# Editing a minibinder against a Streptomyces WhiB family regulator

The target is a WhiB family transcriptional regulator from Streptomyces. Its binding site combines a helical stretch, rich in basic and small nonpolar side chains, with neighbouring strands and loops.

Target sequence: MSTRGIGTDKTPDWRDQAVCRTRNPELWFPRGTTTDPDILQAEQAKATCRSCPVRMTCALWAIDQRIPDGIMGGLSPVQRTNIARRKKSERARELAVQAAWARDIRQPLVEAYLARTVQGDNGHVWWRLQKTSVVVAGRTLTPAQLAFEVGYGRPPEGHVKAICGQPHCSAPEHLADGQMRWDRDHMAAAA

Starting binder, 82 residues: MSERDRQARQFIADYESLDDEDKKDLFWTALGVYGGGLVTEDPTPEERAIARAALENPDDPEVRRVFLAAVKARFRAELAAQ

Backbone model:
């Protein structure tokens, strides 16, 4: 992200909060879109943008300005162009940005989960492979960790354990992380 | 007001005001933000089946419509129980 001139009247610029300001800006401008290094570079830039406190502001600004290149607000130029062309209101654009972020994060996790599981009786889900580690988007996950993130839309906090009486079950609604178990124990005590 | 209640009210407002094209984005946001939409403390068997279908067939318009209707119904029930 390049700096533009700012007036001397001290108006705050949302860009001052952007995470990418402290990084090499070339990392957000992959030279192409088809090679594995370019794809990985784009994925890493997007992941960094998703932790940025001004990510929505940045995304909407880049869409409005029709910025033609670079990963901005966690979105590729193609994603921004599609949103600018198809969405007219600010709310519709906000939803489209959120949808693009959600799809980029979740689609690989969901695909990995569905490919490796089968539905059982009583709402249980079984892992169908002997290998009990999965590499997805550069992360190594256990079956329970993957199932938890697919179902709850967030990484687990602490160990993920089945609470259904079947310790190898991978049904998201049968899993609880350490924080959920702590909350249950302490909410019950406080009541 | 809880964050869950705020999410429920925003979802219902969007569902009631958006056209079918914008509802595609509402679908993906709901699937990503609400943890599979219907994975809560106690989904019914019907809600579970609907959520599974949404994960398996997210590009099918009927699957999306059924999923969004189920999320709205769950959120309305949760708000009414307050």
């Amino acid at each position: 992200m390049s700096t533009r001139g700012i007036g001397t009247d001290k108006t705050p610029d949302w860009r001052d909060q952007a995470v990418c300001r402290t990084r090499n800006p070339e990392l957000w401008f992959p030279r192409g879109t088809t090679t594995d290094p370019d794809i990985l570079q784009a994925e890493q830039a997007k992941a960094t943008c998703r932790s940025c406190p001004v990510r929505m502001t940045c995304a909407l600004w880049a869409i409005d300005q029709r910025i033609p290149d670079g990963i901005m607000g966690g979105l590729s130029p193609v994603q921004r162009t599609n949103i600018a062309r198809r969405k007219k209101s600010e709310r519709a654009r906000e939803l489209a940005v959120q949808a693009a972020w959600a799809r980029d994060i979740r689609q690989p996790l969901v695909e990995a989960y569905l490919a490796r599981t089968v539905q059982g009786d009583n709402g249980h889900v079984w892992w169908r492979l002997q290998k009990t580690s999965v590499v997805v988007a550069g992360r190594t996950l256990t079956p329970a960790q993957l199932a938890f993130e697919v179902g709850y839309g967030r990484p687990p906090e602490g160990h993920v354990k089945a609470i259904c009486g079947q310790p190898h079950c991978s049904a998201p609604e049968h899993l609880a992380d350490g924080q959920m178990r702590w909350d249950r124990d302490h909410m019950a005590a406080a009541a | 007001m809880s964050e869950r209640d705020r999410q429920a009210r925003q979802f219902i407002a969007d569902y009631e005001s958006l056209d079918d094209e914008d509802k595609k984005d509402l679908f993906w946001t709901a699937l990503g933000v609400y943890g599979g939409g219907l994975v809560t403390e106690d989904p019914t068997p019907e809600e579970r089946a609907i959520a599974r279908a949404a994960l398996e067939n997210p590009d099918d318009p009927e699957v999306r419509r059924v999923f969004l209707a189920a999320v709205k119904a769950r959120f309305r029930a949760e708000l009414a129980a307050q």

All structures and outcomes here are computed predictions, not laboratory measurements. Each mutant is made from the current lead, initially the starting binder, and compared with it.

## Tyr for Asp14, His for Arg48

Q: What happens with tyrosine in place of Asp14 in helix 1 and histidine in place of Arg48 in helix 3?

A: This mutant is a much poorer predicted binder. Salt bridges to the target's Arg91 and Glu173 disappear, the new rings merely rest against its Leu95 and Glu173, and the binder shifts. Lost charge pairing is a plausible cause, though neither edit is isolated.

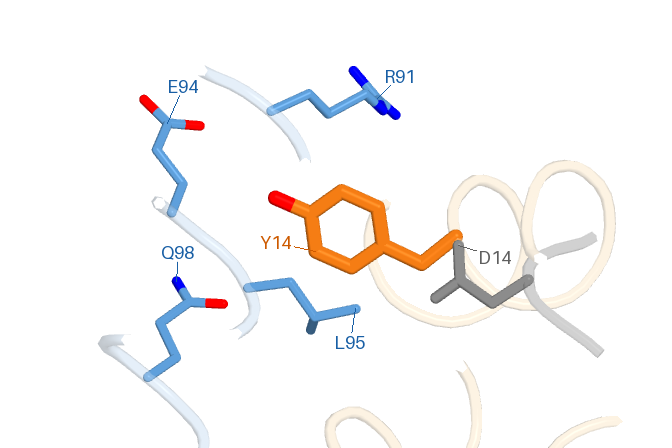
Tyrosine in place of Asp14 near target Arg91 and Leu95, with the old side chain gray, the new one orange and target residues blue. Dashes in these pictures mark polar contacts in a single prediction; the text follows the consensus of the predictions, so the two can differ.

## Phe for Ala51

Q: How does phenylalanine in place of Ala51, in helix 3, fare?

A: Predicted binding is about the same. Alanine has no steady contact, whereas the ring reaches target Gly151, and binder Glu21 gains a salt bridge to target Arg86. These additions bring no clear benefit, so the edit is not kept.

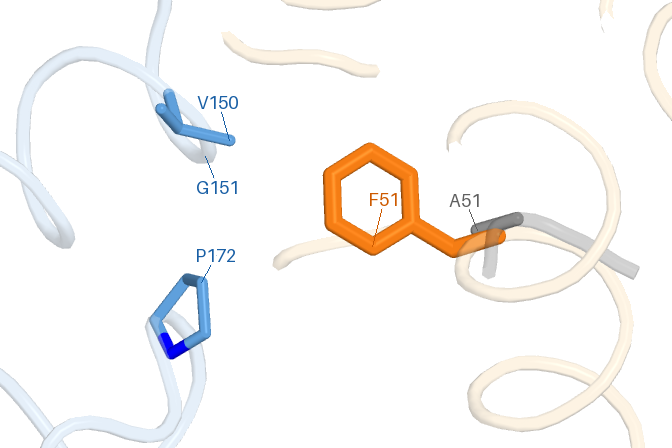
Phenylalanine in place of Ala51, with target Val150, Gly151 and Pro172.

## Met for Asp22

Q: What about methionine in place of Asp22, in helix 2?

A: The result is a far poorer predicted binder, with no reliable placement on the target. Aspartate pairs with target Lys87, which uncharged methionine cannot do, suggesting that this salt bridge helps position the helix.

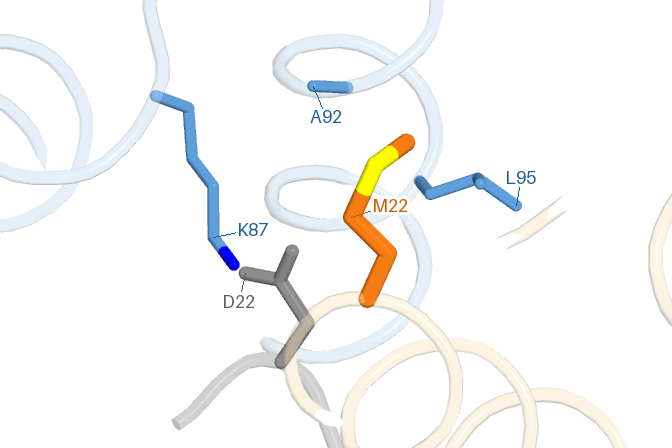
Methionine in place of Asp22, with target Lys87, Ala92 and Leu95.

## Phe for Leu31, Ala for Gly32

Q: What follows from phenylalanine in place of Leu31 and alanine in place of Gly32, both in helix 2?

A: It is a much poorer predicted binder, and its position becomes uncertain. In the current lead, Leu31's backbone hydrogen-bonds to target Arg106, while Gly32 grazes target Ala102, Arg106 and Gly153. Added bulk may crowd this close approach, but either edit could be responsible.

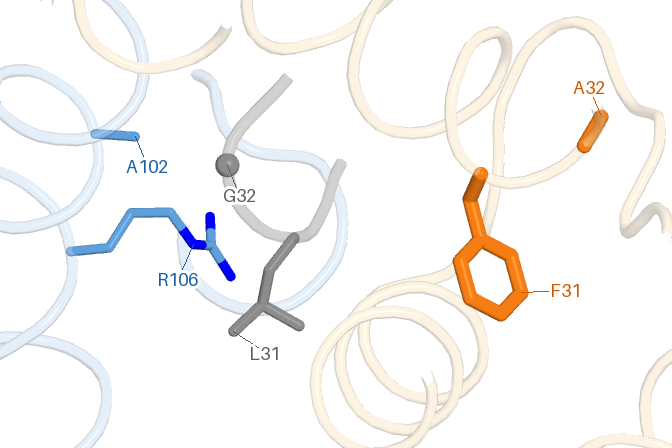
Phenylalanine in place of Leu31 and alanine in place of Gly32, overlaid on the earlier pose beside target Ala102 and Arg106.

## Glu for Asp25, Tyr for Thr29

Q: How does helix 2 take glutamate in place of Asp25 and tyrosine in place of Thr29?

A: This pair makes a far poorer predicted binder. Glutamate keeps the charge but loses the salt bridge to target Lys87 and the contact with target Ala99. Tyrosine retains threonine's contacts with target Leu95 and Gln98 and adds Ala99. Larger side chains may fit badly here, even though binder Glu41 gains a salt bridge to target Arg154.

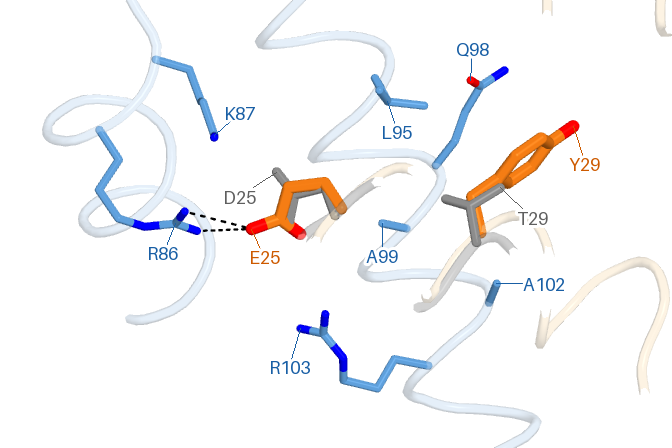
Glutamate in place of Asp25 and tyrosine in place of Thr29, with target Lys87, Leu95, Gln98 and Ala99.

## Asp for Gly35, Pro for Glu56

Q: What comes of aspartate in place of Gly35 in helix 2 and proline in place of Glu56 in helix 3?

A: The mutant is a much poorer predicted binder and finds no convincing pose. Gly35 skims the target from Gly151 to Gly153, and Glu56 lies against target Leu114. Aspartate could crowd the first spot, or proline could distort its helix.

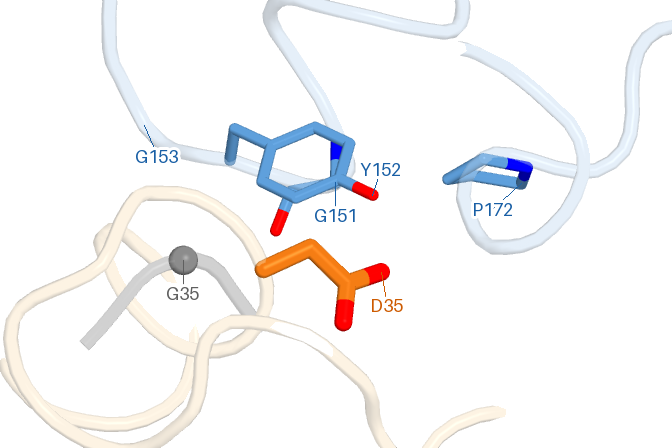
Aspartate in place of Gly35, overlaid on the earlier pose beside target Gly151, Tyr152 and Gly153.

## His for Pro43, Tyr for Arg52

Q: What do histidine in place of Pro43, in a loop, and tyrosine in place of Arg52, in helix 3, do?

A: They give a comparable predicted binder and are not kept. Histidine loses proline's contact with target Glu173. Tyrosine, like arginine, only brushes the target, including its Tyr113 and Gln119. Both edits could be neutral, or they could cancel out.

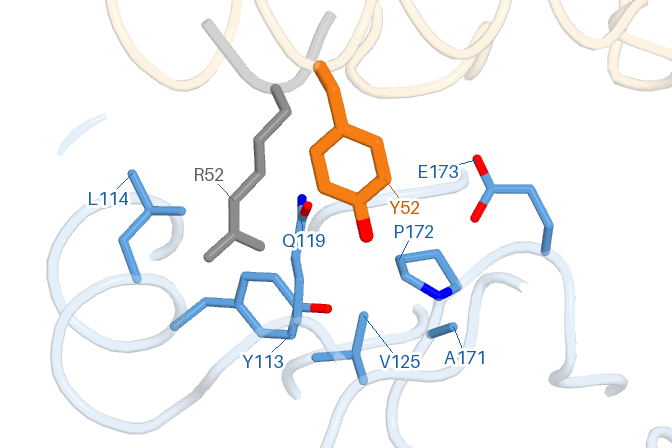
Tyrosine in place of Arg52, with target Tyr113, Gln119, Val125 and Glu173.

## Gln for Gly36, Lys for Arg48

Q: And glutamine in place of Gly36, in helix 2, with lysine in place of Arg48?

A: Predicted binding hardly changes, and the current lead stays. Position 36 loses its backbone hydrogen bond to target Gly151, and binder Leu31 loses its bond to target Arg106. Lysine touches target Glu173 without a salt bridge. The contacts do not explain why these losses are tolerated.

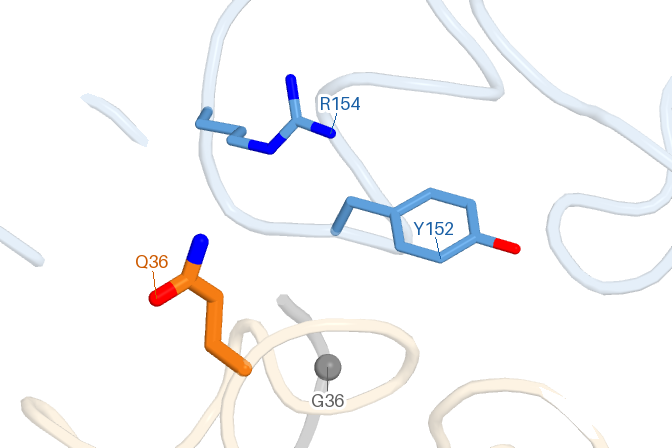
Glutamine in place of Gly36 near target Tyr152 and Arg154, with the old binder overlaid on the new pose.

## Phe for Asp25, Arg for Glu56

Q: How do phenylalanine in place of Asp25 and arginine in place of Glu56 compare?

A: Together they yield a far poorer predicted binder. The ring touches target Lys87 but cannot pair with its charge, and arginine only grazes target Leu114, where glutamate packed. Losing Asp25 is again a suspect, though it is not the only edit.

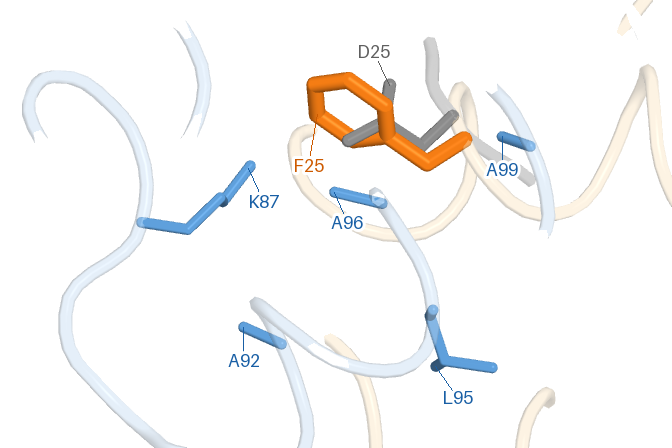
Phenylalanine in place of Asp25, with target Lys87, Leu95, Ala96 and Ala99.

## Val for Leu26

Q: What is the effect of valine in place of Leu26, in helix 2?

A: This is a much poorer predicted binder, lacking a dependable pose. Leucine's faint contact with target Leu95 does little to explain that. Valine, shorter and less suited to helices, might disturb the binder's own packing.

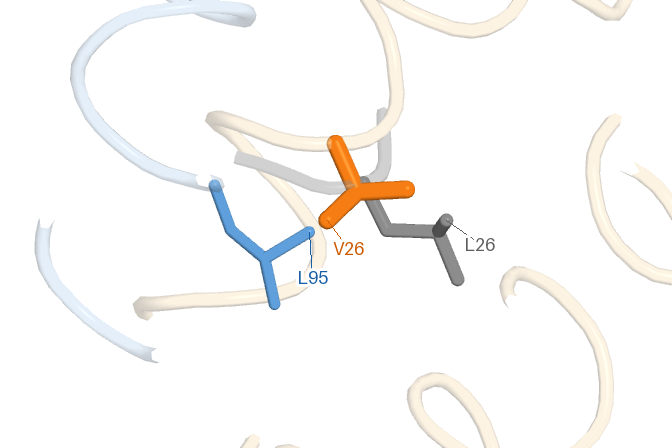
Valine in place of Leu26, with target Leu95.

## Val for Thr29

Q: What happens with valine in place of Thr29?

A: The mutant is a better predicted binder and becomes the current lead. Threonine sits against target Leu95 and Gln98, valine against Gln98 and Ala99. Exchanging a hydroxyl for a methyl preserves the shape and probably suits this largely nonpolar patch.

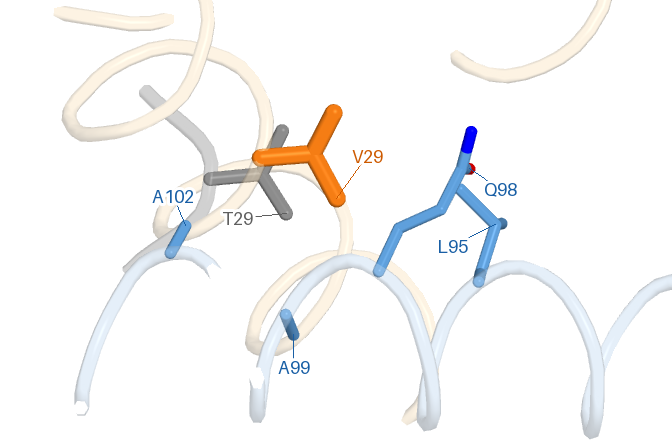
Valine in place of Thr29, with target Leu95, Gln98, Ala99 and Ala102.

## Arg for Asp25, Glu for Arg48

Q: With Val29 carried forward, how do arginine in place of Asp25 and glutamate in place of Arg48 fare?

A: They make a far poorer predicted binder that cannot be placed with confidence. In the current lead, Asp25 pairs with target Lys87, and Arg48 hydrogen-bonds to target Tyr152 and the backbone of Glu173. Each reversal would bring like charges together, so repulsion is a likely cause.

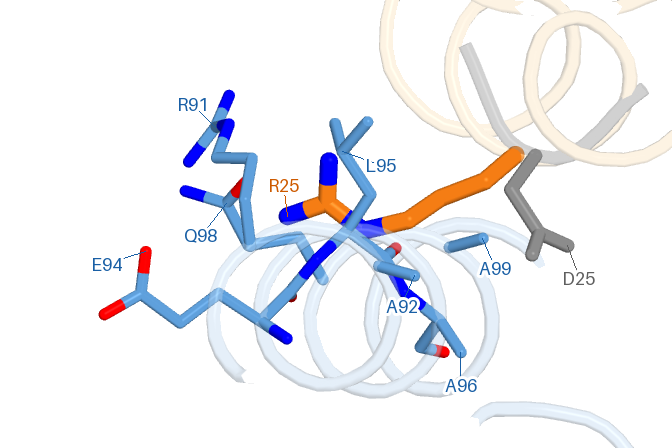
Arginine in place of Asp25, overlaid on the earlier pose beside target Arg91, Leu95, Ala96 and Ala99.

## Phe for Ala51, Tyr for Arg52

Q: What about phenylalanine in place of Ala51 together with tyrosine in place of Arg52?

A: This combination is a better predicted binder, and both edits join Val29 in the current lead. Phenylalanine lightly touches target Arg106, Val150 and Gly151, where alanine had no steady contact. Tyrosine trades arginine's salt bridge to target Glu173 for packing on target Gln119. Binder Leu26, Thr40 and Pro43 gain contacts, while Leu18 loses its own. The rings may seat the binder more snugly, but neither mutant that carried one earlier improved, so neither earns sole credit.

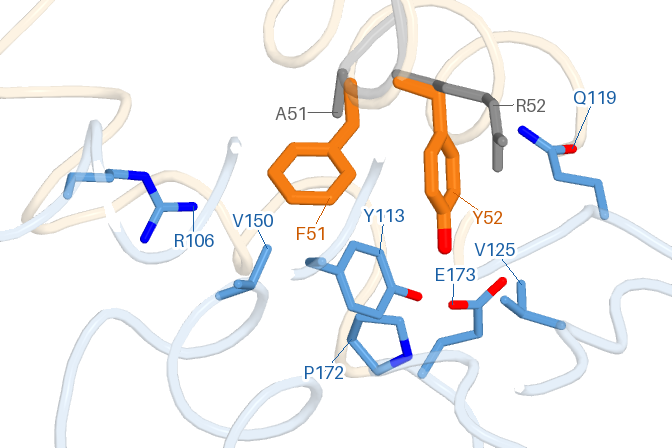
Phenylalanine in place of Ala51 and tyrosine in place of Arg52 near target Arg106, Gln119, Val150 and Glu173, with the old binder overlaid on the new pose.

## Ile for Leu55

Q: How does isoleucine in place of Leu55, in helix 3, fare?

A: It is an equivalent predicted binder and is not adopted. The side chain stays on target Val110 and exchanges Val150 for Leu114, apparently an even trade within a hydrophobic patch.

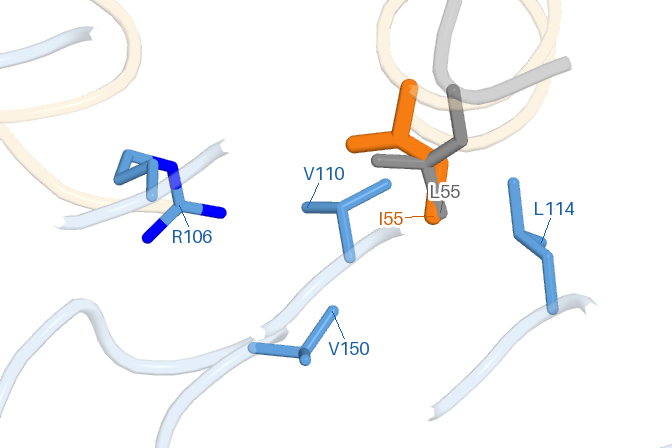
Isoleucine in place of Leu55, with target Val110, Leu114 and Val150.

## Ser for Gly32, Ile for Leu55

Q: What if serine in place of Gly32 accompanies isoleucine in place of Leu55?

A: Predicted binding stays level, so the current lead stands. Serine packs against target Ala102, which glycine only grazes, and isoleucine repeats its exchange of contacts. Position 32 seems to have room for a small side chain.

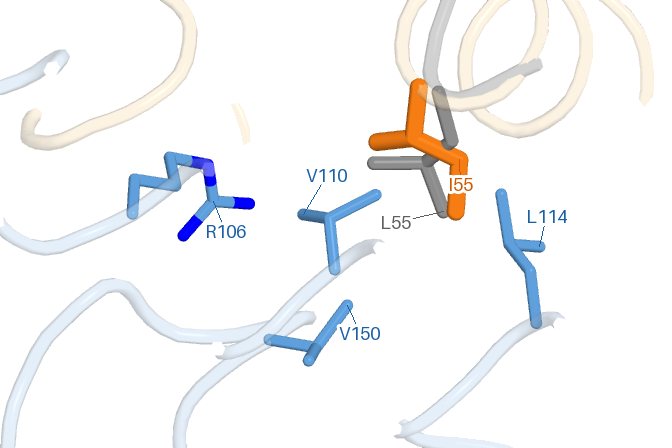
Isoleucine in place of Leu55, shown against target Arg106, Val110, Leu114 and Val150.

## Ser for Thr40, Met for Leu55

Q: What do serine in place of Thr40, in a loop, and methionine in place of Leu55 do?

A: The outcome is a similar predicted binder, and neither is kept. Serine loosens the contact with target Tyr152. Flexible methionine keeps target Val110 and swaps Val150 for Tyr113 and Leu114, while binder Tyr52 gains a hydrogen bond to target Glu173. Gains and losses may balance.

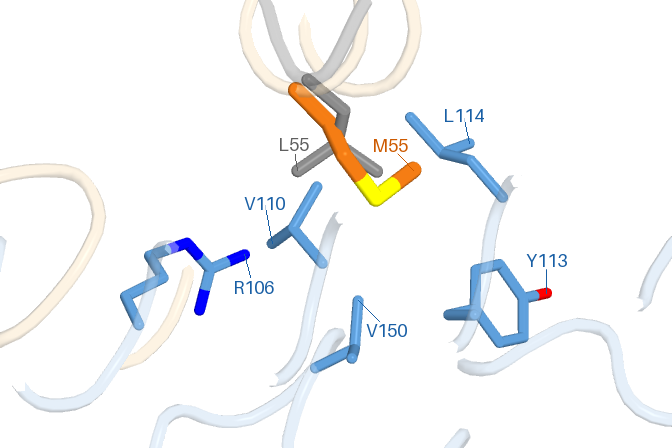
Methionine in place of Leu55, with target Val110, Tyr113, Leu114 and Val150.

## Ser for Gly32

Q: How does serine in place of Gly32 do alone?

A: It is neither a better nor a poorer predicted binder, and is not kept. Serine again meets target Ala102, perhaps offsetting the loss of the backbone hydrogen bond between binder Gly36 and target Gly151.

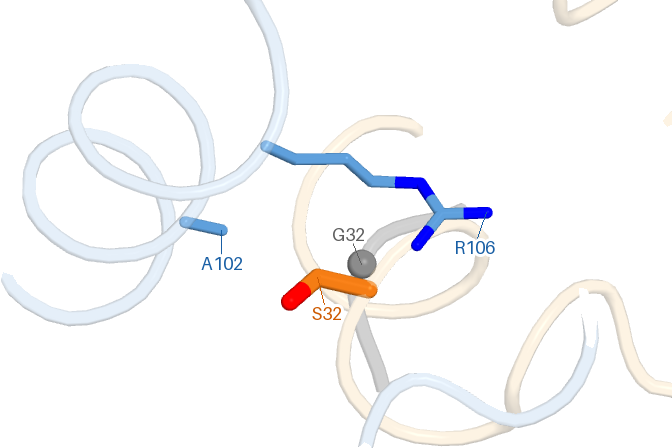
Serine in place of Gly32, with target Ala102 and Arg106.

## What the target wants

The best design carries valine in place of Thr29, phenylalanine in place of Ala51 and tyrosine in place of Arg52. It is a better predicted binder than the start, with a confidently modelled interface.

Final sequence: MSERDRQARQFIADYESLDDEDKKDLFWVALGVYGGGLVTEDPTPEERAIFYAALENPDDPEVRRVFLAAVKARFRAELAAQ

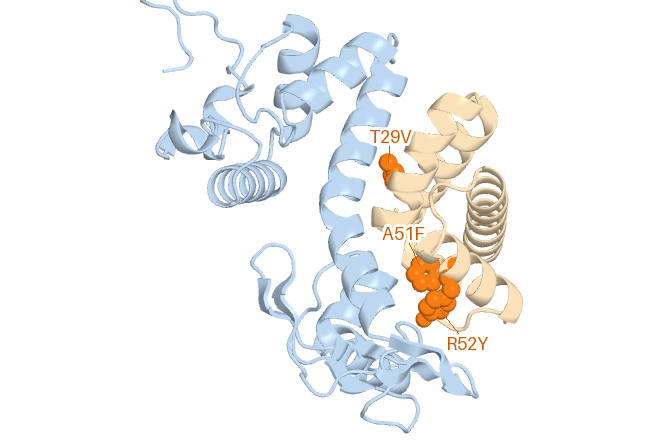
The final complex, with the target pale blue, the binder pale orange and side chains that differ from the start as orange spheres.

The predictions favor acidic binder residues facing the target's basic ones: Asp22 and Asp25 at Lys87, Asp14 at Arg91 and Glu21 at Arg86. Beside them, binder Leu26, Trp28 and a compact, nonpolar Val29 cover the target helix around Leu95 and Ala99.

In binder helix 3, they favor aromatic rings at 51 and 52 together, a positive side chain at 48 near target Glu173, and leucine, isoleucine or methionine at 55 against target Val110.

They argue against removing Asp22's charge or shortening Leu26. Replacing Asp25, reversing the charge at 48, enlarging 29 or 31, and putting aspartate at 35 or proline at 56 also look risky, although those edits appear only in pairs.